Mutations in an antibody Fv designed against a DksA C4-type domain-containing protein

The target was a DksA C4-type domain-containing protein from Bacteroidales.

Target sequence: MRTERYNEDDFNGFVEELINSSRLEGKESGIAKQMLDKGYDSLSEKQRYIFDKAIENNTVAECQRCGVDIPWCEMLEALDNGGYCGYCQHMMEKINEE

Starting Fv, with VH and VL each numbered sequentially: VH: EVQLVQSGAEVKKPGASVKVSCKASGYTFTIYWMYWVRQAPGQGLEWIGEIDFTNGKANFNEKFKSRATLTVDTSTSTAYLELSSLRSEDTAVYYCARASSTSYWGQGTLVTVSS VL: DIQMTQSPSSLSASVGDRVTITCKASQNIYSYFAWFQQKPGKAPKGLIYSASSLYSGVPSRFSGSGSGTDFTLTISSLQPEDFATYYCQQRFGLPWTFGQGTKVEIK

Modelled complex:
Amino acid sequence: MRTERYNEDDFNGFVEELINSSRLEGKESGIAKQMLDKGYDSLSEKQRYIFDKAIENNTVAECQRCGVDIPWCEMLEALDNGGYCGYCQHMMEKINEE
Amino acid sequence: EVQLVQSGAEVKKPGASVKVSCKASGYTFTIYWMYWVRQAPGQGLEWIGEIDFTNGKANFNEKFKSRATLTVDTSTSTAYLELSSLRSEDTAVYYCARASSTSYWGQGTLVTVSS
Amino acid sequence: DIQMTQSPSSLSASVGDRVTITCKASQNIYSYFAWFQQKPGKAPKGLIYSASSLYSGVPSRFSGSGSGTDFTLTISSLQPEDFATYYCQQRFGLPWTFGQGTKVEIK
């Protein structure tokens, strides 16, 4: 996941959802809470590595059909639907209703 | 490294069929959809269709739907485009491609249809 | 089908020039839009996806903007390797469609 995307408005909401859904454990959760409170730049080099890996492991890099960057607000759904953005998920659901 | 390697050039007569292969390597190809595009000499790009590797389901440009078949062989990581009832206007370079944040295209396969 | 109309069809420019190419969709395609570069005898190469995101390895002198129906590719300072044909593409409706292309030539 490109760290430039951490500056998008919905990113902090996604991190909160990872914490609240217990998808982050141990050090990851503590580091994520620090990032939310004090910003990404407050993290040490070791903490950034752990945080970046935690985000990478809990995201889909791109839609598996159309290749768009998946919006942070769609990311948890994309993890559960096989890696699709909301539009492509909708398209696949319409096709399968035949 | 990610590669899409296509089969070699074909020369066909009108009314024949052609089957172009696209072998994927360097990634888990079953995750991503693949699409096919053609380009007639000196012309623009034309989308033929797409296929979901997980279930073999394909969507087509209606222009080709009656003559085109998209298939996959998961054991060889290879996708196939078959186009039947060939006409001279089907002469083109045929490409396979994967939509992603990195641009992956096959090298192209020239199909020439002539009497 | 969703029609994609590029402007201009061709242009001549010098190294260092700012080049702008536009593409108009016949209906709202949101940001399901990409730009490609193609040189003779080669497969197309992706430049921009999602209307404004750079493909991996694409130089920062390339940028894309727009959403809905009106999209723009900008090359901030044209380089010798940028002389090519450029295509826009929509990825919203079936069939996916391309613009007719814009040939960028050396002046």

All structures and outcomes described here were predicted computationally, and none was tested by experiment.

Round 1. As a variant of the starting design, the first parent, VH Trp33 to Tyr was predicted to be a much weaker binder. In CDR-H1, the tryptophan had rested against target Arg65, Tyr84 and Met92, hydrogen bonding to Tyr84 and, backbone to backbone, to Gln64. The variant could not be placed reliably on the target, so the cost of exchanging one aromatic residue for another remained unexplained. The parent was retained.

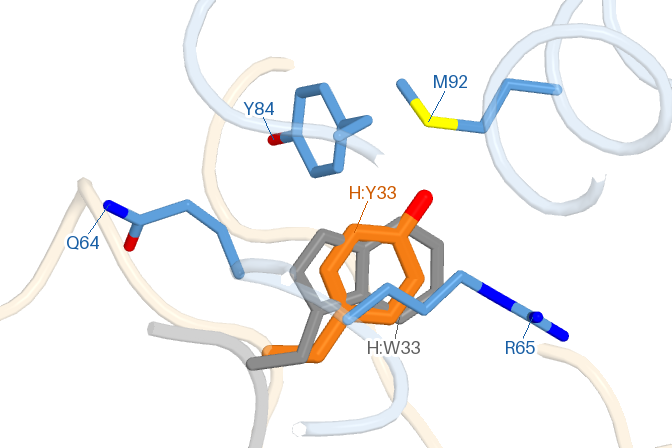
VH Trp33 to Tyr beside target Gln64, Arg65, Tyr84 and Met92, with the old side chain in gray, the new one in orange and target residues in blue. Dashes in these pictures mark polar contacts in a single prediction; a bond that most other predictions lack is treated as absent in the text.

Round 2. Following VL Tyr32 to Val, the target was expected to be bound far less well than by the parent. This CDR-L1 tyrosine had covered target Cys66, Val68 and Tyr87. No dependable arrangement emerged for the variant, but a short, branched side chain plausibly could not span that largely nonpolar patch. The mutation was discarded.

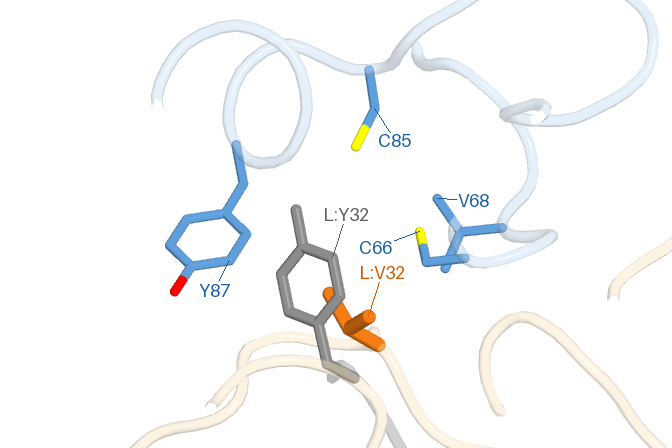
VL Tyr32 to Val with target Cys66, Val68, Cys85 and Tyr87.

Round 3. According to the prediction, VL Tyr32 to Asp made the Fv worse at holding the target. Again the position of the Fv was uncertain. Aspartate offers a charge and little surface to the patch around target Val68 and Tyr87, and together with the valine result this suggested that the broad ring mattered. Tyrosine was kept.

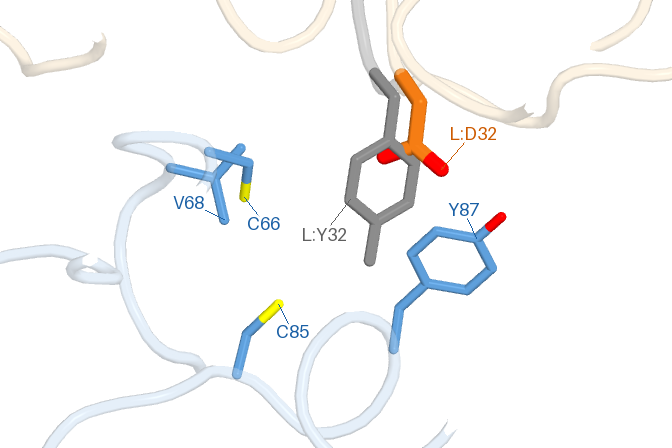
VL Tyr32 to Asp with target Cys66, Val68, Cys85 and Tyr87.

Round 4. VH Tyr32 to Leu, in CDR-H1, yielded a stronger predicted binder than the parent. Leucine kept the tyrosine's contact with target Gln64 but gave up its packing and hydrogen bonding with Glu62. VH Ser100 now bonded to Glu62, while VH Asn59 reached target Ile95 and VL Tyr32 reached Cys85. Lost were the links from VH Ile31 and the VH Trp33 backbone to Gln64, and the packing of VL Tyr49 against Asp69. Removing the rigid ring may have let the interface settle more favorably overall. This variant became the parent.

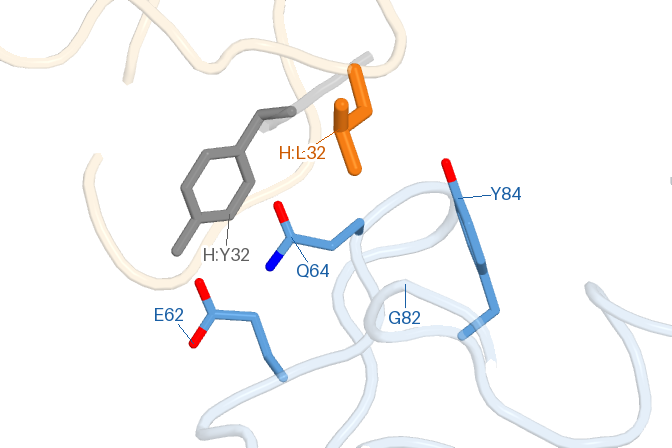
VH Tyr32 to Leu with target Glu62, Gln64, Gly82 and Tyr84.

Round 5. After VL Tyr49 to Arg, the target was predicted to be bound better than by the parent. The framework tyrosine had hydrogen bonded to target Arg2. Arginine instead formed a salt bridge with Asp69 and a hydrogen bond to the Gly67 backbone. It also brought a positive charge close to Arg2, but pairing with the acidic loop residue apparently outweighed that repulsion. The mutation was carried forward.

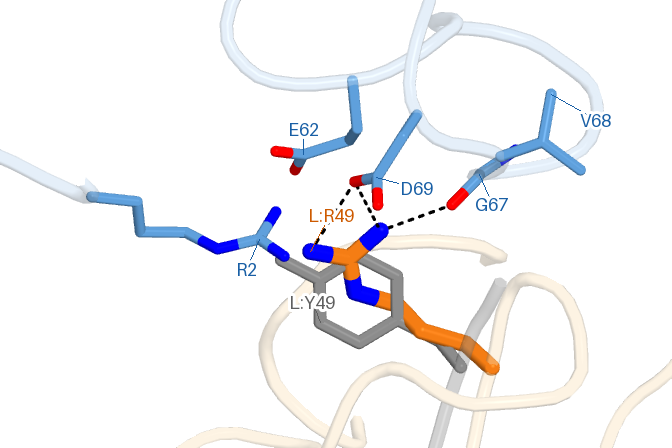
VL Tyr49 to Arg with target Arg2, Glu62, Gly67, Val68 and Asp69.

Round 6. In the model, VL Leu94 to Ile left the Fv no better or worse at holding the target. The CDR-L3 leucine had lain against target Met91, whereas isoleucine only grazed Arg65. The Met91 contact therefore seemed to contribute little, and the parent was unchanged.

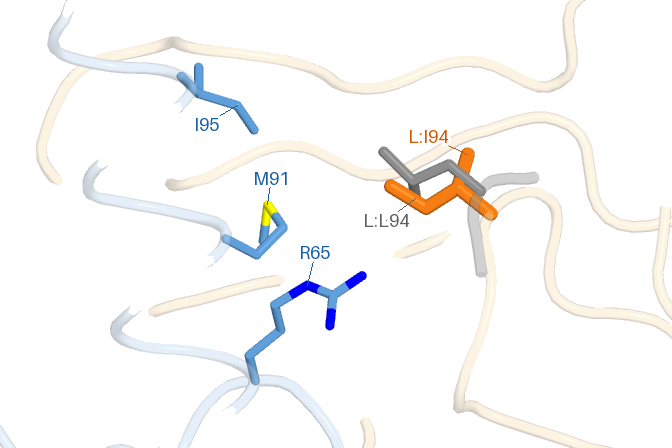
VL Leu94 to Ile with target Arg65, Met91 and Ile95.

Round 7. As a variant of the parent, VL Ser50 to Ile was computed to be a far weaker binder. The CDR-L2 serine had nestled against target Val68 and Asp69 and hydrogen bonded to the Asp69 backbone. Isoleucine touched the same residues without that bond, and nearby VL Ser53 lost its hydrogen bonds to Arg2 and Asp69. Although VL Arg49 no longer lay close to Arg2, the added nonpolar bulk probably disrupted a tightly fitted polar network. Serine was retained.

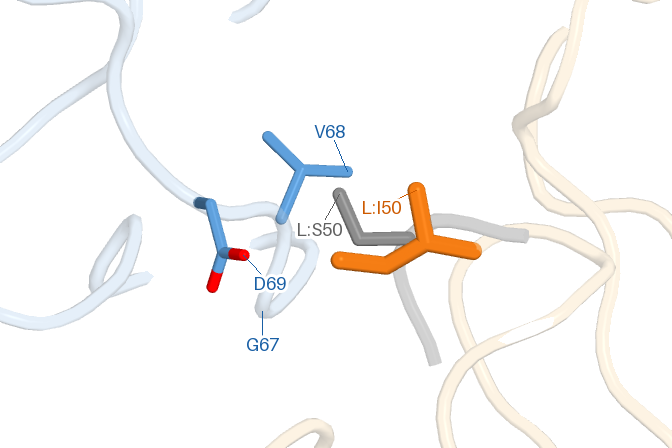
VL Ser50 to Ile with target Gly67, Val68 and Asp69.

Round 8. Following VH Ser100 to Lys, the target was expected to be bound about as well as by the parent. In CDR-H3, the serine's hydrogen bond to target Glu62 gave way to a salt bridge, and lysine lay along Glu62 and Gln64, hydrogen bonding to the latter. However, VH Arg98 lost its own bond to Gln64, so the new interactions may merely have replaced old ones. The mutation was not adopted.

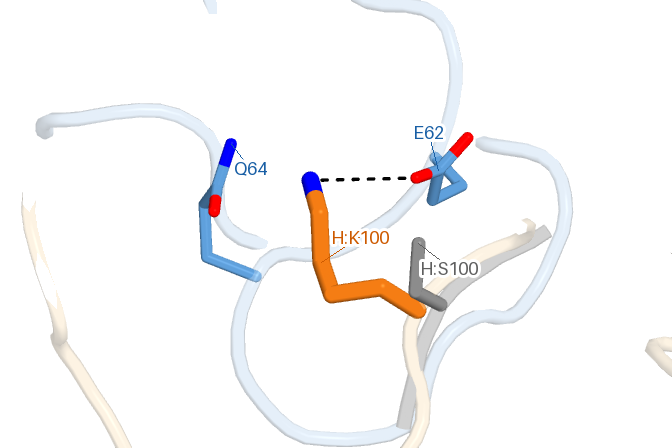
VH Ser100 to Lys with target Glu62 and Gln64.

Round 9. According to the prediction, VH Leu32 to Gln, VL Ser31 to Lys and VL Leu94 to Val together made the Fv better at holding the target. Glutamine preserved the contact with target Gln64, and its amide added hydrogen bonds to Tyr84 and the Gly82 backbone, which leucine's side chain cannot form. The CDR-L1 lysine, like the serine before it, only skimmed Val68. Valine traded leucine's packing against Met91 for marginal contact with Arg65 and Met91. The new hydrogen bonds offered a plausible explanation, but no mutation was isolated, and all three passed into the new parent.

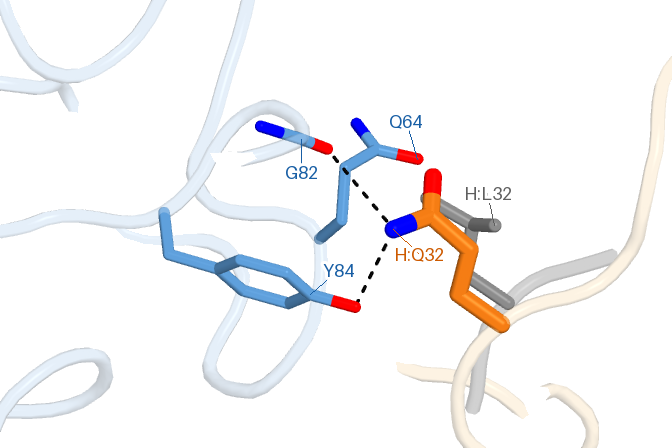
VH Leu32 to Gln with target Gln64, Gly82 and Tyr84.

Round 10. VH Asn59 to Ser, in CDR-H2, gave a binder predicted to be about as effective as the parent. Both residues sat against Ile95 in the target's helix. As neither hydrogen bonded to the target, the amide appeared dispensable for this simple contact. Asparagine remained.

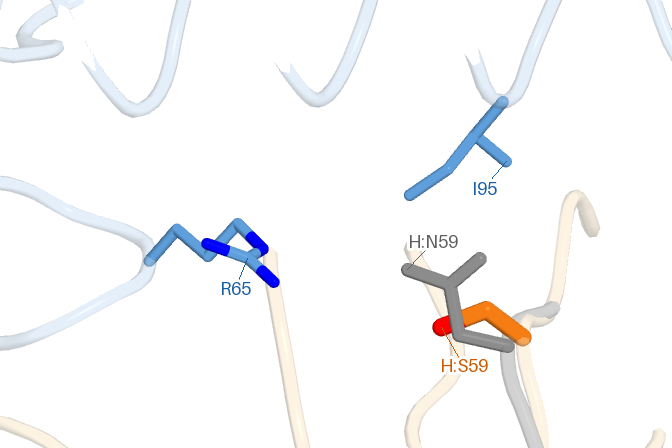
VH Asn59 to Ser with target Arg65 and Ile95.

Round 11. With VL Ser50 to Tyr, VL Ser53 to Arg and VL Val94 to Leu combined, the target was expected to be bound much worse than by the parent. Tyrosine still touched target Val68 and Asp69 but lacked the serine's bond to the Asp69 backbone. Arginine, also in CDR-L2, exchanged hydrogen bonds to Arg2 and Asp69 for packing and a salt bridge with Asp69. Leucine regained its contact with Met91. The effects could not be separated, although round 7 made bulk at VL position 50 a likely contributor. None of the mutations was kept.

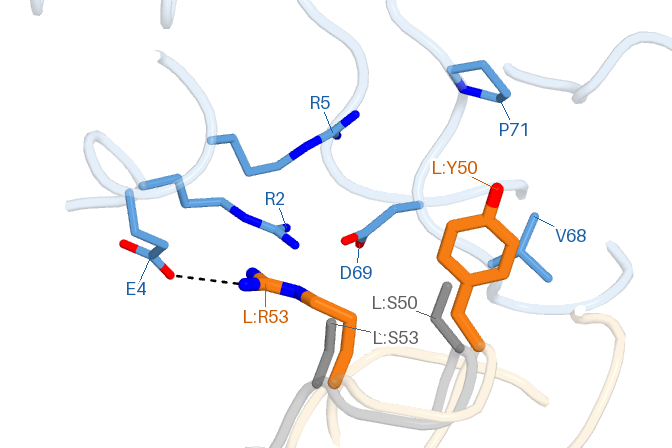
VL Ser53 to Arg and VL Ser50 to Tyr with target residues including Arg2, Val68 and Asp69.

Round 12. By the prediction, VH Asn55 to Gln made no real difference to the Fv's hold on the target. The CDR-H2 asparagine had scarcely reached target Asn96, and the longer glutamine hydrogen bonded to it. Such a peripheral bond probably gains little over bonding to water. The parent stood.

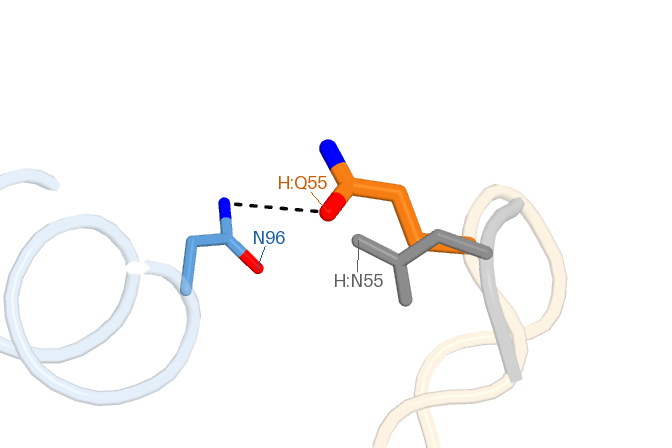
VH Asn55 to Gln with target Asn96.

Round 13. As a variant of the parent, VH Ala58 to Tyr was modelled as an equally effective binder. Both residues made only glancing contact from CDR-H2 with target Ile95, suggesting that the ring found no useful surface to cover. Alanine was retained.

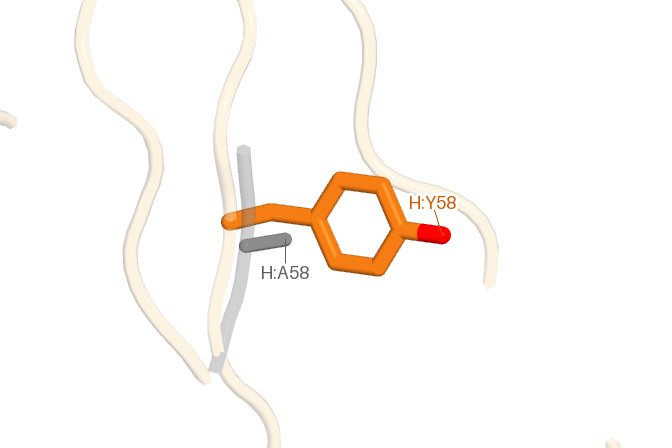
VH Ala58 to Tyr, with no target residue near enough to be drawn.

Round 14. Following VH Trp33 to Asp, the target was predicted to be bound worse than by the parent. Aspartate touched target Arg65 without forming a salt bridge and lost the tryptophan's contacts with Tyr84 and Met92. The hydrogen bonds from VH Gln32 to Tyr84 and VH Ser100 to Glu62 disappeared, as did the packing of VL Ser50 against Asp69. New contacts from VH Asp52 to Met92 and VL Arg49 to Glu62 apparently did not compensate. A small, charged residue seemed ill suited to this partly hydrophobic surface, and tryptophan was kept.

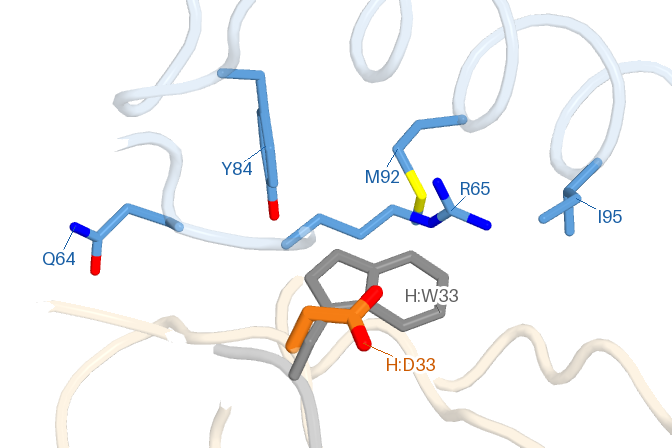
VH Trp33 to Asp with target Gln64, Arg65, Tyr84, Met92 and Ile95.

Round 15. According to the prediction, VH Trp33 to Leu, VH Asp52 to Asn and VH Ser101 to Gly together left the Fv no better or worse at holding the target. Leucine maintained contact with target Arg65, Tyr84 and Met92, while CDR-H2 position 52 remained at the fringe of Met92. In CDR-H3, glycine kept the backbone hydrogen bond to Glu62 but lacked the serine's side-chain bond. VH Arg98 and Ser100 lost their bonds to Gln64 and Glu62, respectively, while VH Ser100 came to touch Gln64 and VL Arg49 to touch Glu62. In this combination at least, a hydrophobic residue could apparently stand in for tryptophan, though that left the tyrosine result of round 1 unexplained. The parent was retained.

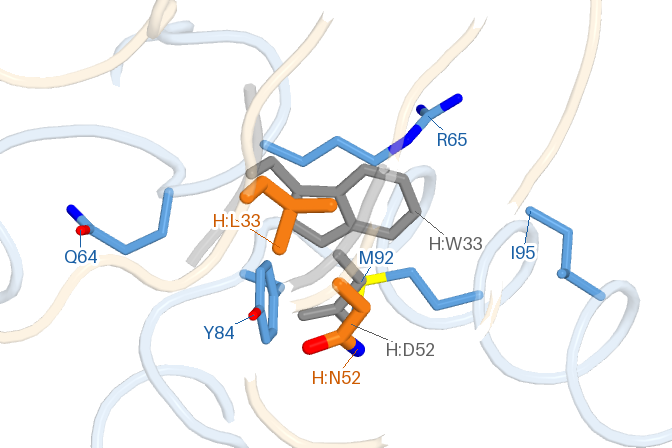
VH Trp33 to Leu and VH Asp52 to Asn with target Gln64, Arg65, Tyr84, Met92 and Ile95.

Round 16. VL Ser53 to Leu produced a weaker predicted binder than the parent. The serine had hydrogen bonded to target Arg2 and Asp69, whereas leucine merely leaned against Asp69. VL Ser50 also lost its packing against Asp69, and VL Arg49 was no longer close to Arg2. A small hydroxyl-bearing side chain seemed better suited to these charged neighbors, and the mutation was discarded.

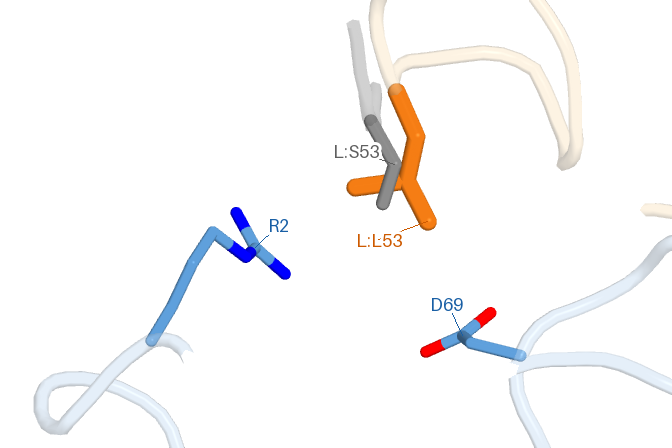
VL Ser53 to Leu with target Arg2 and Asp69.

The best design overall was the parent established in round 9, which carried VH Tyr32 to Gln, VL Ser31 to Lys, VL Tyr49 to Arg and VL Leu94 to Val. Its interface was modelled with confidence, and it was predicted to bind far better than the starting Fv.

Final sequence: VH: EVQLVQSGAEVKKPGASVKVSCKASGYTFTIQWMYWVRQAPGQGLEWIGEIDFTNGKANFNEKFKSRATLTVDTSTSTAYLELSSLRSEDTAVYYCARASSTSYWGQGTLVTVSS VL: DIQMTQSPSSLSASVGDRVTITCKASQNIYKYFAWFQQKPGKAPKGLIRSASSLYSGVPSRFSGSGSGTDFTLTISSLQPEDFATYYCQQRFGVPWTFGQGTKVEIK

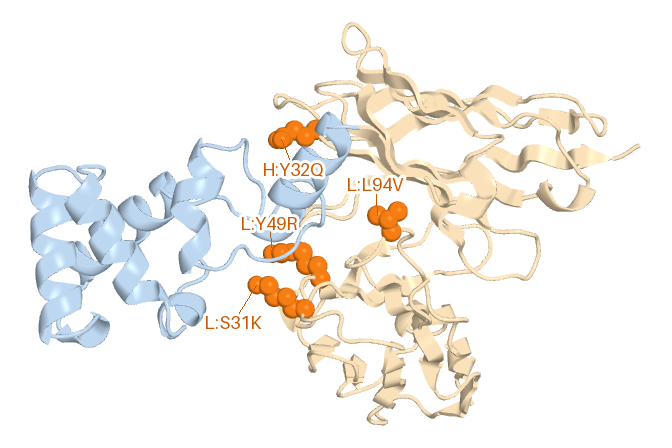
The final complex, with the target in pale blue, the Fv in pale orange and side chains that differ from the start as orange spheres.

Overall, the predictions favored a binder that met the target loop from Glu62 to Asp69 with closely fitted polar groups and covered the neighboring nonpolar surfaces. Around target Asp69, they favored arginine at VL 49 and small hydrogen-bonding serines at VL 50 and 53. They preferred tyrosine at VL 32, over target Cys66, Val68 and Tyr87, and glutamine at VH 32, within reach of Gly82 and Tyr84. At VH 33, tryptophan suited target Arg65, Tyr84 and Met92, with leucine tolerated in one combination.

Other contacts were present but never mutated, including the salt bridge from VH Glu50 to target Arg65, the hydrogen bond from VL Arg91 to the Cys66 backbone, and the packing of VL Phe92 against Tyr87 and of VL Trp96 against Arg65 and Cys66. The substitutions tried singly at VH 55, 58, 59 and 100 and at VL 94 made little predicted difference, even when they added a hydrogen bond or salt bridge. The predictions argued against larger side chains in place of the CDR-L2 serines, valine or aspartate at VL 32, and tyrosine or aspartate at VH 33.